# Minibinder mutations against HypA

The binder covers a helix and a neighbouring strand of the hydrogenase maturation factor HypA from Acidobacteriota. The helix offers hydrophobic and charged side chains, while the strand offers backbone hydrogen bonds and several aspartates.

Target sequence: MHEMAIAESVFEIAFAEAEKHASAKIRKIKLSIGEFSGVVRDALEFAFEVLKPGTAAENVEIEIEVVKMKTFCPKCGESECGLSDIRLKCDGCSGPLEVTAGREMQVDYIDLDDGV

Starting binder, 94 residues: GLSIEEAVERAKEIIENELGGVEVEVVSIDDDEAEFEAKSEDAEVEAELSRDEDGDFRLIMRVRKKSGSIIIYFHTFTDGDRRIRIFFSKLLRV

Modelled complex:
Amino acid sequence: MHEMAIAESVFEIAFAEAEKHASAKIRKIKLSIGEFSGVVRDALEFAFEVLKPGTAAENVEIEIEVVKMKTFCPKCGESECGLSDIRLKCDGCSGPLEVTAGREMQVDYIDLDDGV
Amino acid sequence: GLSIEEAVERAKEIIENELGGVEVEVVSIDDDEAEFEAKSEDAEVEAELSRDEDGDFRLIMRVRKKSGSIIIYFHTFTDGDRRIRIFFSKLLRV
Repeated sequence: MHEMAIAESVFEIAFAEAEKHASAKIRKIKLSIGEFSGVVRDALEFAFEVLKPGTAAENVEIEIEVVKMKTFCPKCGESECGLSDIRLKCDGCSGPLEVTAGREMQVDYIDLDDGV
Repeated sequence: GLSIEEAVERAKEIIENELGGVEVEVVSIDDDEAEFEAKSEDAEVEAELSRDEDGDFRLIMRVRKKSGSIIIYFHTFTDGDRRIRIFFSKLLRV
């Protein structure tokens, strides 16, 4: 359900753009998904396969970039961390950490081919 | 290949289709490059047209919505094939 709804929203954006360009075919969609977004990559890929048939995206290539989680402490700087290391407190100063990357759920770009 | 004049006319058509019935201003033009501006009620466009090393034209079109969203379109065109890449700002929700 979660990944299916995401795939539907992505295709809605892509179909709207294709209509602006003579109902172009959607050749490729690039996504950025944070590893701490709650989205399972394989489930999202399956959702796209279920939705492709009979649409402008039937032959689309889906590229998913997984974005590593990063945190920031004003005193200690930015770092990457694994899922097991998420504490939201700086080990060096006990101050709060800000998550600066790893929660992305976005469409980076869409490629269209209008078939002239 | 296309002449700069033919490419400018195609670029103006592309911008008009995106904004819907606006007047497109050609801000500058030479043998290989042109710049455009256009405005509508809900968006502004700045665009650059240039000839690449293969002789094809590339149009980079930045569309700034009133909401603050920016969408960048890259059109590459020749006589036969046309490809479009559309970049979205972080303001677009998936």

All structures and outcomes here are model predictions, and experiments may show something different. Each design is compared with its parent, the best design so far. Mutated residues belong to the binder, and the partners they touch belong to the target.

## The binder's sixth strand and its neighbours

Design 1 combines p.Asp81Met and p.Arg82Val in the sixth strand with p.Lys90Arg in the following loop. Asp81 has no steady partner, Arg82 forms a salt bridge with Asp114, and Lys90 grazes Gln106. The takeaway is that predicted binding improves, making this the parent. Val82 trades the salt bridge for a backbone hydrogen bond to Asp114, and binder Tyr73 gains a hydrogen bond to target Lys20. Valine favors strands and may help the pairing, though no mutation is isolated.

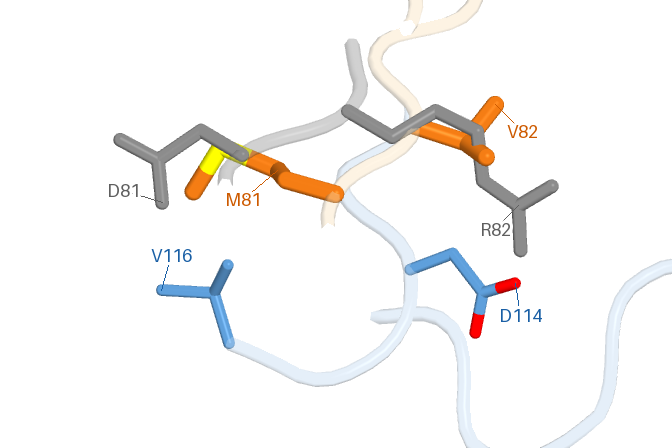
p.Arg82Val and p.Asp81Met near target Asp114 and Val116, with old side chains gray, new ones orange and target residues blue. These views use one predicted model apiece and draw its polar contacts as dashes; only those that persist from model to model count as bonds in the text.

Design 2 applies p.Met81Phe to a residue with no steady contact. From what the model says, this likely has no effect on binding, and the parent stays. The ring only brushes Asp114 and Gly115, probably burying little surface.

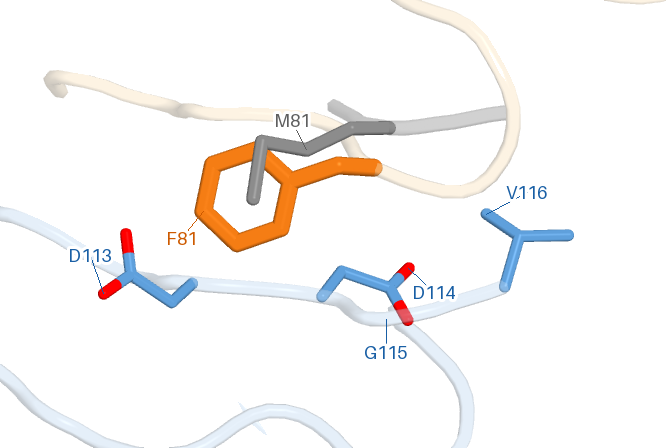
p.Met81Phe near target Asp113, Asp114, Gly115 and Val116.

Design 3 carries p.Tyr73His and p.His75Tyr in the fifth strand, plus p.Arg83Trp and p.Leu92Phe. Tyr73 hydrogen-bonds to Glu17 and Lys20, while His75 grazes His21, Arg83 grazes Leu112 and Asp113, and Leu92 grazes Gln106. If these are applied, binding is expected to go down. The model cannot place the binder reliably, so contacts offer no explanation, although losing the tyrosine hydroxyl is one candidate.

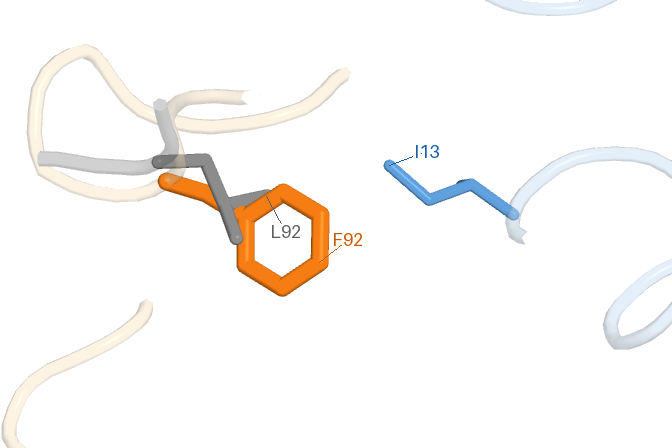
p.Leu92Phe with target Ile13.

Design 4 combines p.His75Tyr, p.Val82His, p.Ile84Phe and p.Leu92Asn. Val82 and Ile84 make backbone bonds to Asp114 and Leu112, and Ile84 rests against His21 and Leu112. His75 and Leu92 touch only lightly. Predicted binding worsens sharply, again without a dependable pose. Rings at 82 and 84 might disturb the strand pairing, but the cause is unresolved.

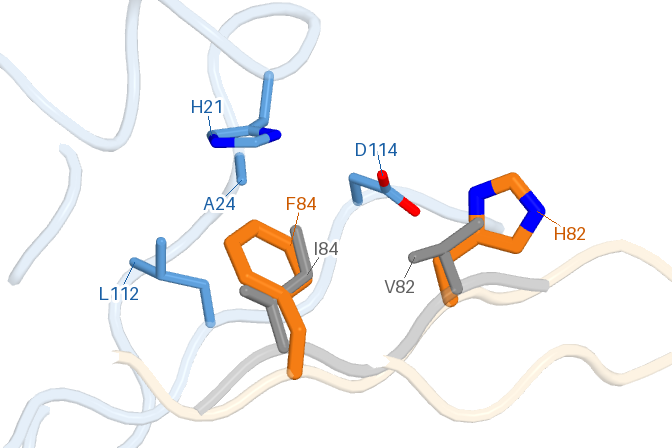
p.Ile84Phe and p.Val82His with target His21, Ala24, Leu112 and Asp114.

Design 5 brings p.Val82Arg, p.Arg85Lys and p.Arg90Thr. Val82 pairs with Asp114, Arg85 lies against Tyr109 and Asp111 and forms a salt bridge with the latter, and Arg90 skims Gln106. Following these mutations, the modelled complex is less stable. Arg82 restores its salt bridge and Lys85 keeps its own, but packing against Asp111 and the bond from binder Tyr73 to target Lys20 disappear. Charge pairing alone seems insufficient.

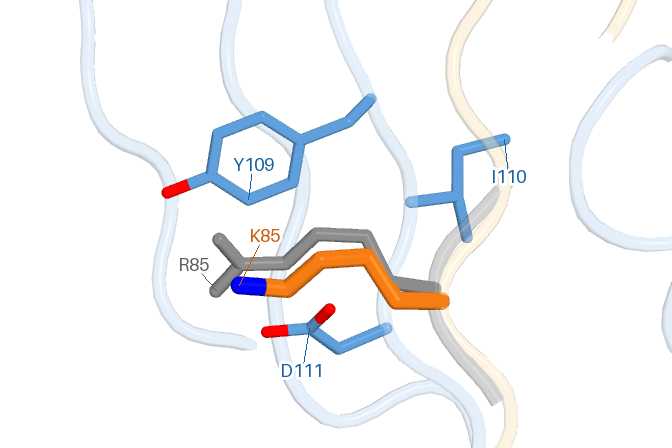
p.Arg85Lys beside target Tyr109, Ile110 and Asp111.

Design 6 pairs p.Ile84Met with p.Val94Glu. Ile84 sits against His21 and Leu112, and the terminal Val94 against Ile6. Modelled with the target, this variant is seemingly a weaker binder. Both positions keep their partners and binder Leu92 gains packing, but Tyr73 again loses target Lys20. A carboxylate beside hydrophobic Ile6 may be costly, as may losing a strand-favoring branched residue at 84.

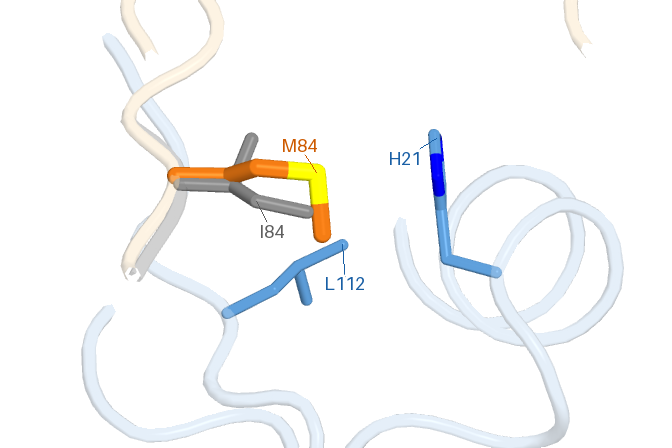
p.Ile84Met beside target His21 and Leu112.

## The binder's C-terminal loop and its approach

Design 7, still built on design 1, combines p.Ile84Thr, p.Phe88Leu, p.Ser89Lys and p.Leu91Arg. Ile84 contacts His21 and Leu112, Phe88 nestles against Ile13, Val107 and Ile110, and the other two lack steady partners. The takeaway is better predicted binding, and this becomes the parent. Thr84 and Leu88 give up some packing but keep their backbone bonds. Lys89 adds backbone bonds to Val107 and Asp108 and a salt bridge to Asp108, while binder Arg90 reaches target Ile13. Longer strand pairing may outweigh the losses, which include binder Tyr73's hold on target Glu17.

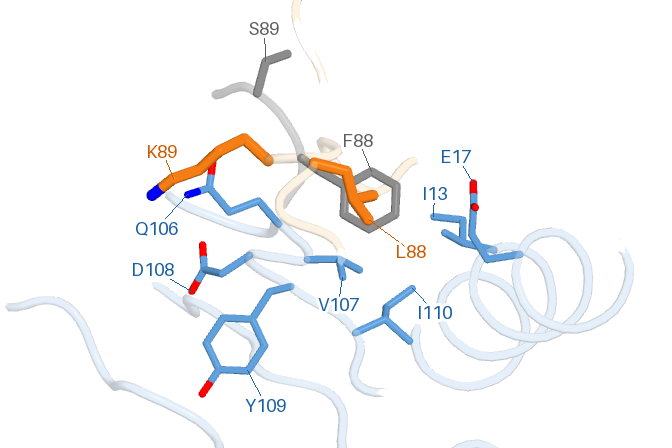
p.Phe88Leu and p.Ser89Lys with target Ile13, Glu17 and Gln106 through Ile110.

Design 8 applies p.Arg90Phe, where arginine lies against Ile13 and makes a backbone bond to Val107. According to the model, this likely diminishes binding. Phenylalanine keeps both contacts, but binder Lys89 loses its backbone bonds and Arg85 its hydrogen bond to target Tyr109. The rigid ring may fit this loop less well than a flexible chain.

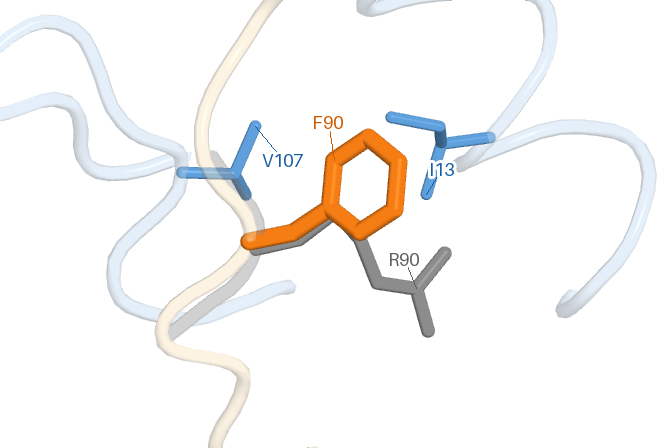
p.Arg90Phe with target Ile13 and Val107.

Design 9 applies p.Phe87Glu to a strand residue resting on Tyr109. With this mutation, binding is expected to go up, giving a new parent. Glu87 only brushes Asp108 and Tyr109, and binder Tyr73 regains its bond to target Glu17. The contacts do not readily explain the gain, though glutamate may complement the binder's nearby Arg85 and Lys89.

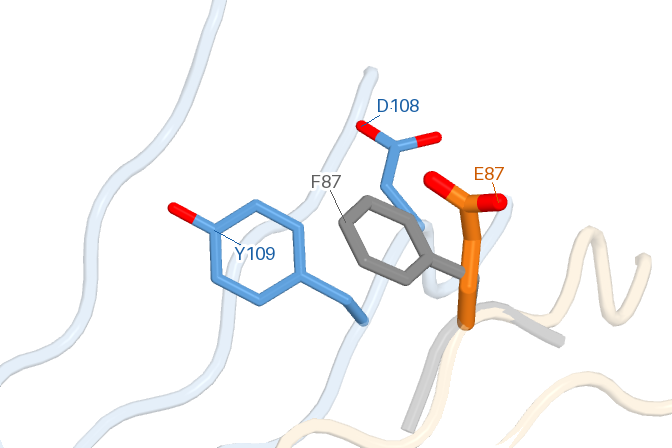
p.Phe87Glu near target Asp108 and Tyr109.

Design 10 combines p.Arg83Thr, p.Arg90Tyr and p.Arg91Gln. Arg83 forms a salt bridge with Asp113 close to the like-charged Arg27, Arg90 contacts Ile13 and Val107, and Arg91 skims Met105 and Gln106. Computed binding worsens. Thr83 loses the salt bridge, Tyr90 keeps arginine's contacts, and Gln91 bonds to the Met105 backbone. The result fits a dislike of rings at 90, although removing positive charge could also matter.

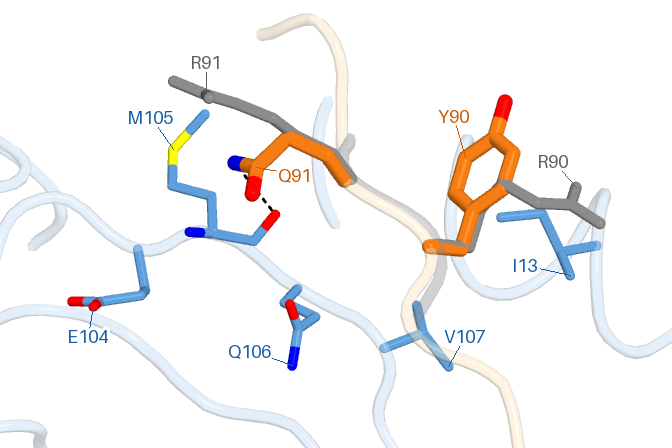
p.Arg90Tyr and p.Arg91Gln with target Ile13 and Glu104 through Val107.

## The target helix and the acidic end of the target strand

Design 11 carries p.Asn17His and p.Glu18Asn in the binder's first helix, with p.Tyr73Asn and p.His75Phe. Glu18 forms a salt bridge with Lys20 and a hydrogen bond with His21, and Tyr73 bonds to Glu17 and leans on His21. Asn17 and His75 graze Lys20 and His21, respectively. Following these mutations, the complex is predicted to be far less stable. No reliable pose emerges, but disrupting the polar contacts to the target helix is a plausible cause.

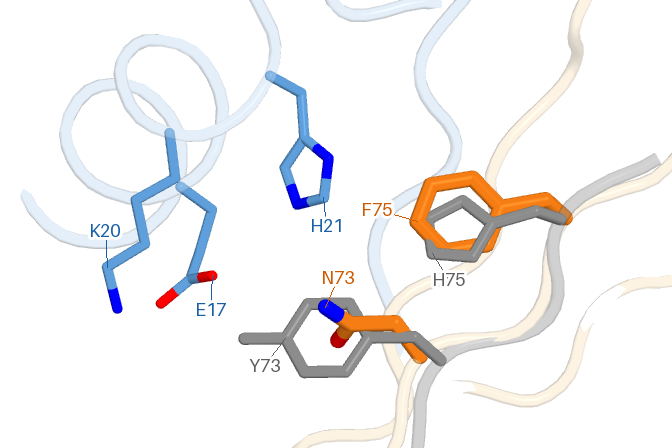
p.Tyr73Asn and p.His75Phe with target Glu17, Lys20 and His21.

Design 12 pairs p.Ile14Met with p.Val82Asn. Ile14, in the first helix, has no steady contact, and Val82 lies against Asp114 and bonds to it through the backbone. Modelled in complex, this variant is seemingly a stronger binder, and it becomes the parent. Met14 reaches His21, Asn82 keeps the backbone pairing, binder Gly80 pairs with target Val116, and binder Tyr73 bonds to target Lys20. Methionine's reach and the extended pairing may both contribute.

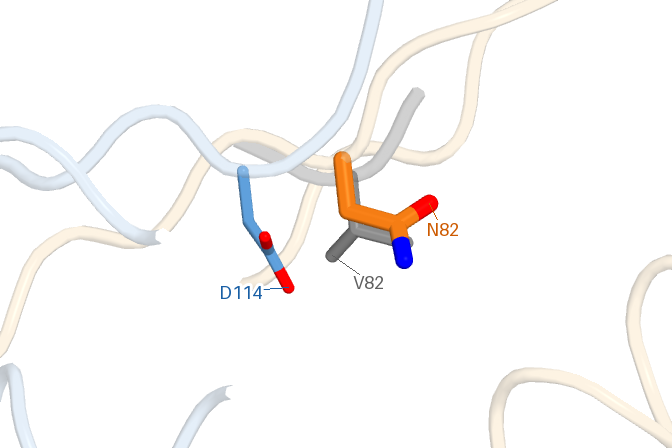
p.Val82Asn beside target Asp114.

Design 13 combines p.Asn82Lys and p.Arg83Met. Asn82 pairs with Asp114, and Arg83 forms a salt bridge with Asp113. The takeaway is that predicted binding deteriorates. The binder adopts a different pose, with Lys82 unengaged and Met83 against Glu98, suggesting that the original pair helps hold the strand in register.

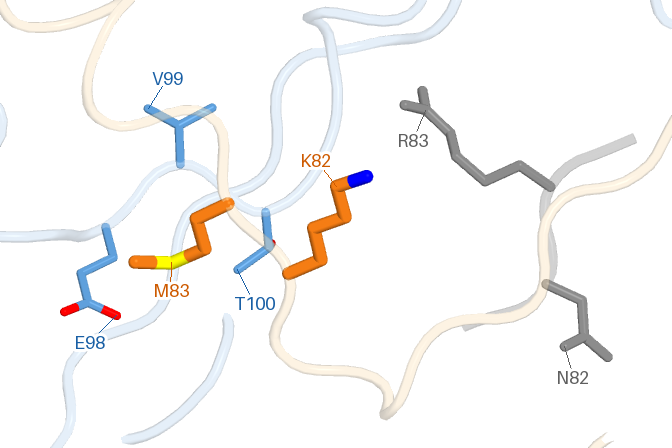
p.Arg83Met and p.Asn82Lys, with the old binder laid onto the new pose near target Glu98, Val99 and Thr100.

Design 14 applies p.Arg83Lys alone, replacing the arginine that engages Asp113 near Arg27. The model suggests that binding is likely unaffected, so the parent stays. Lys83 merely brushes Leu112 and Asp113. The salt bridge thus seems dispensable, perhaps because repulsion from target Arg27 offsets it.

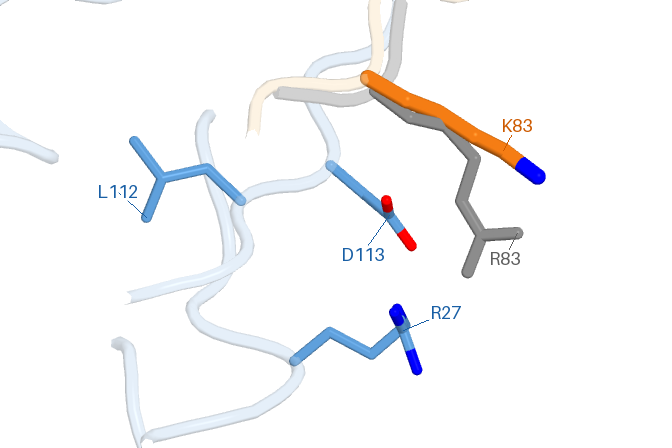
p.Arg83Lys with target Arg27, Leu112 and Asp113.

Design 15 combines p.Glu18Gln, p.Tyr73Arg, p.Arg83Lys and p.Arg91Phe. Glu18 pairs with Lys20, Tyr73 bonds to Glu17 and Lys20, Arg83 engages Asp113, and Arg91 skims Met105 and Gln106. If these are applied, binding is expected to fall steeply. Arg73 gains a salt bridge to Glu17 and a bond to His21, and Phe91 rests on Gln106. However, Gln18 loses its salt bridge, and Arg73 puts positive charge beside Lys20. Since p.Arg83Lys is neutral alone, this charge mismatch is a likely contributor.

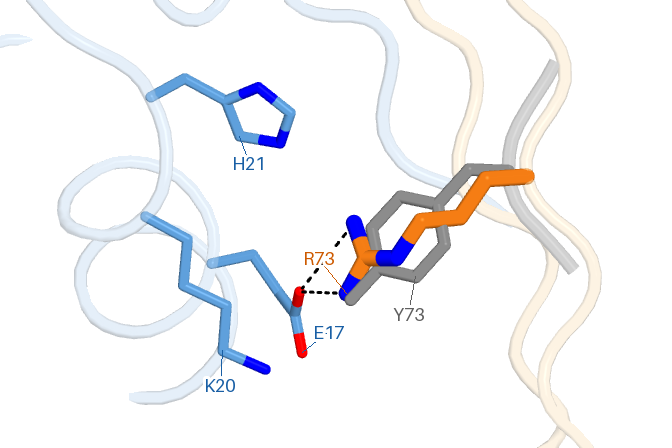
p.Tyr73Arg with target Glu17, Lys20 and His21.

## A peripheral binder loop

Design 16 applies p.Glu53Lys to a loop residue with no steady target contact. Predicted binding holds, and the parent stays. Lys53 also finds no partner, so the charge reversal is probably too distant to matter.

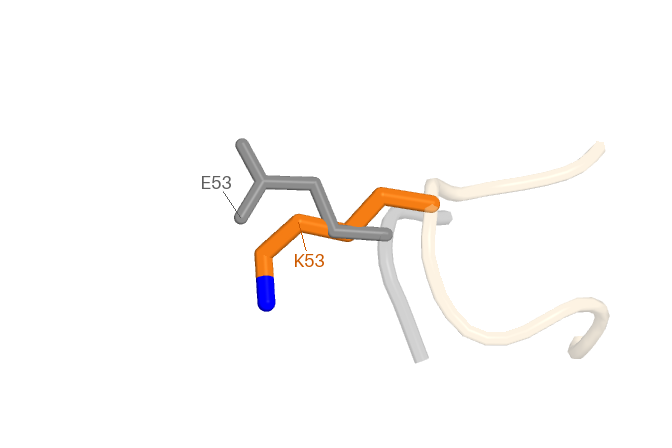
p.Glu53Lys, with no target residue close enough to be drawn.

## The overall interface

The best design is design 12, which accumulates the mutations of designs 1, 7, 9 and 12. It has a confidently modelled interface and far better predicted binding than the start.

Final binder: GLSIEEAVERAKEMIENELGGVEVEVVSIDDDEAEFEAKSEDAEVEAELSRDEDGDFRLIMRVRKKSGSIIIYFHTFTDGMNRTRIELKRRLRV

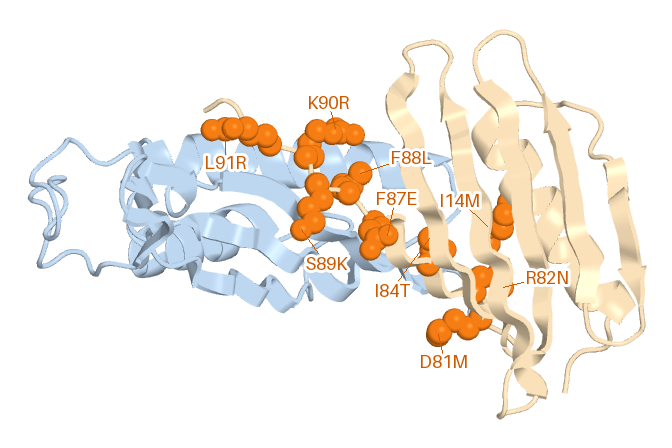
The whole final complex, with the target pale blue, the binder pale orange and side chains that differ from the start as orange spheres.

The predictions favor long backbone pairing with target Met105 through Val116, carried by binder positions 80, 82, 84, 86, 88, 90 and 92. Modest side chains suit Asn82, Thr84 and Leu88. Binder Ile86, Leu92 and Val94 supply hydrophobic packing against target Ile110, Val10 and Ile6, respectively. Arg85 serves target Tyr109 and Asp111, glutamate is preferred to phenylalanine at 87, and flexible Arg90 suits target Ile13.

Along the target helix, the predictions favor binder Tyr73 bonding to Glu17 and Lys20, acidic Glu18 facing Lys20, and Met14 reaching His21. Every design replacing Tyr73 fares worse, though always alongside other mutations. Binder positions 53 and 81 tolerate the substitutions tried, and 83 accepts lysine. The clearest thing to avoid is an aromatic ring at 90, followed less certainly by positive charge beside target Lys20, an acid beside target Ile6, and changes that break the strand pairing.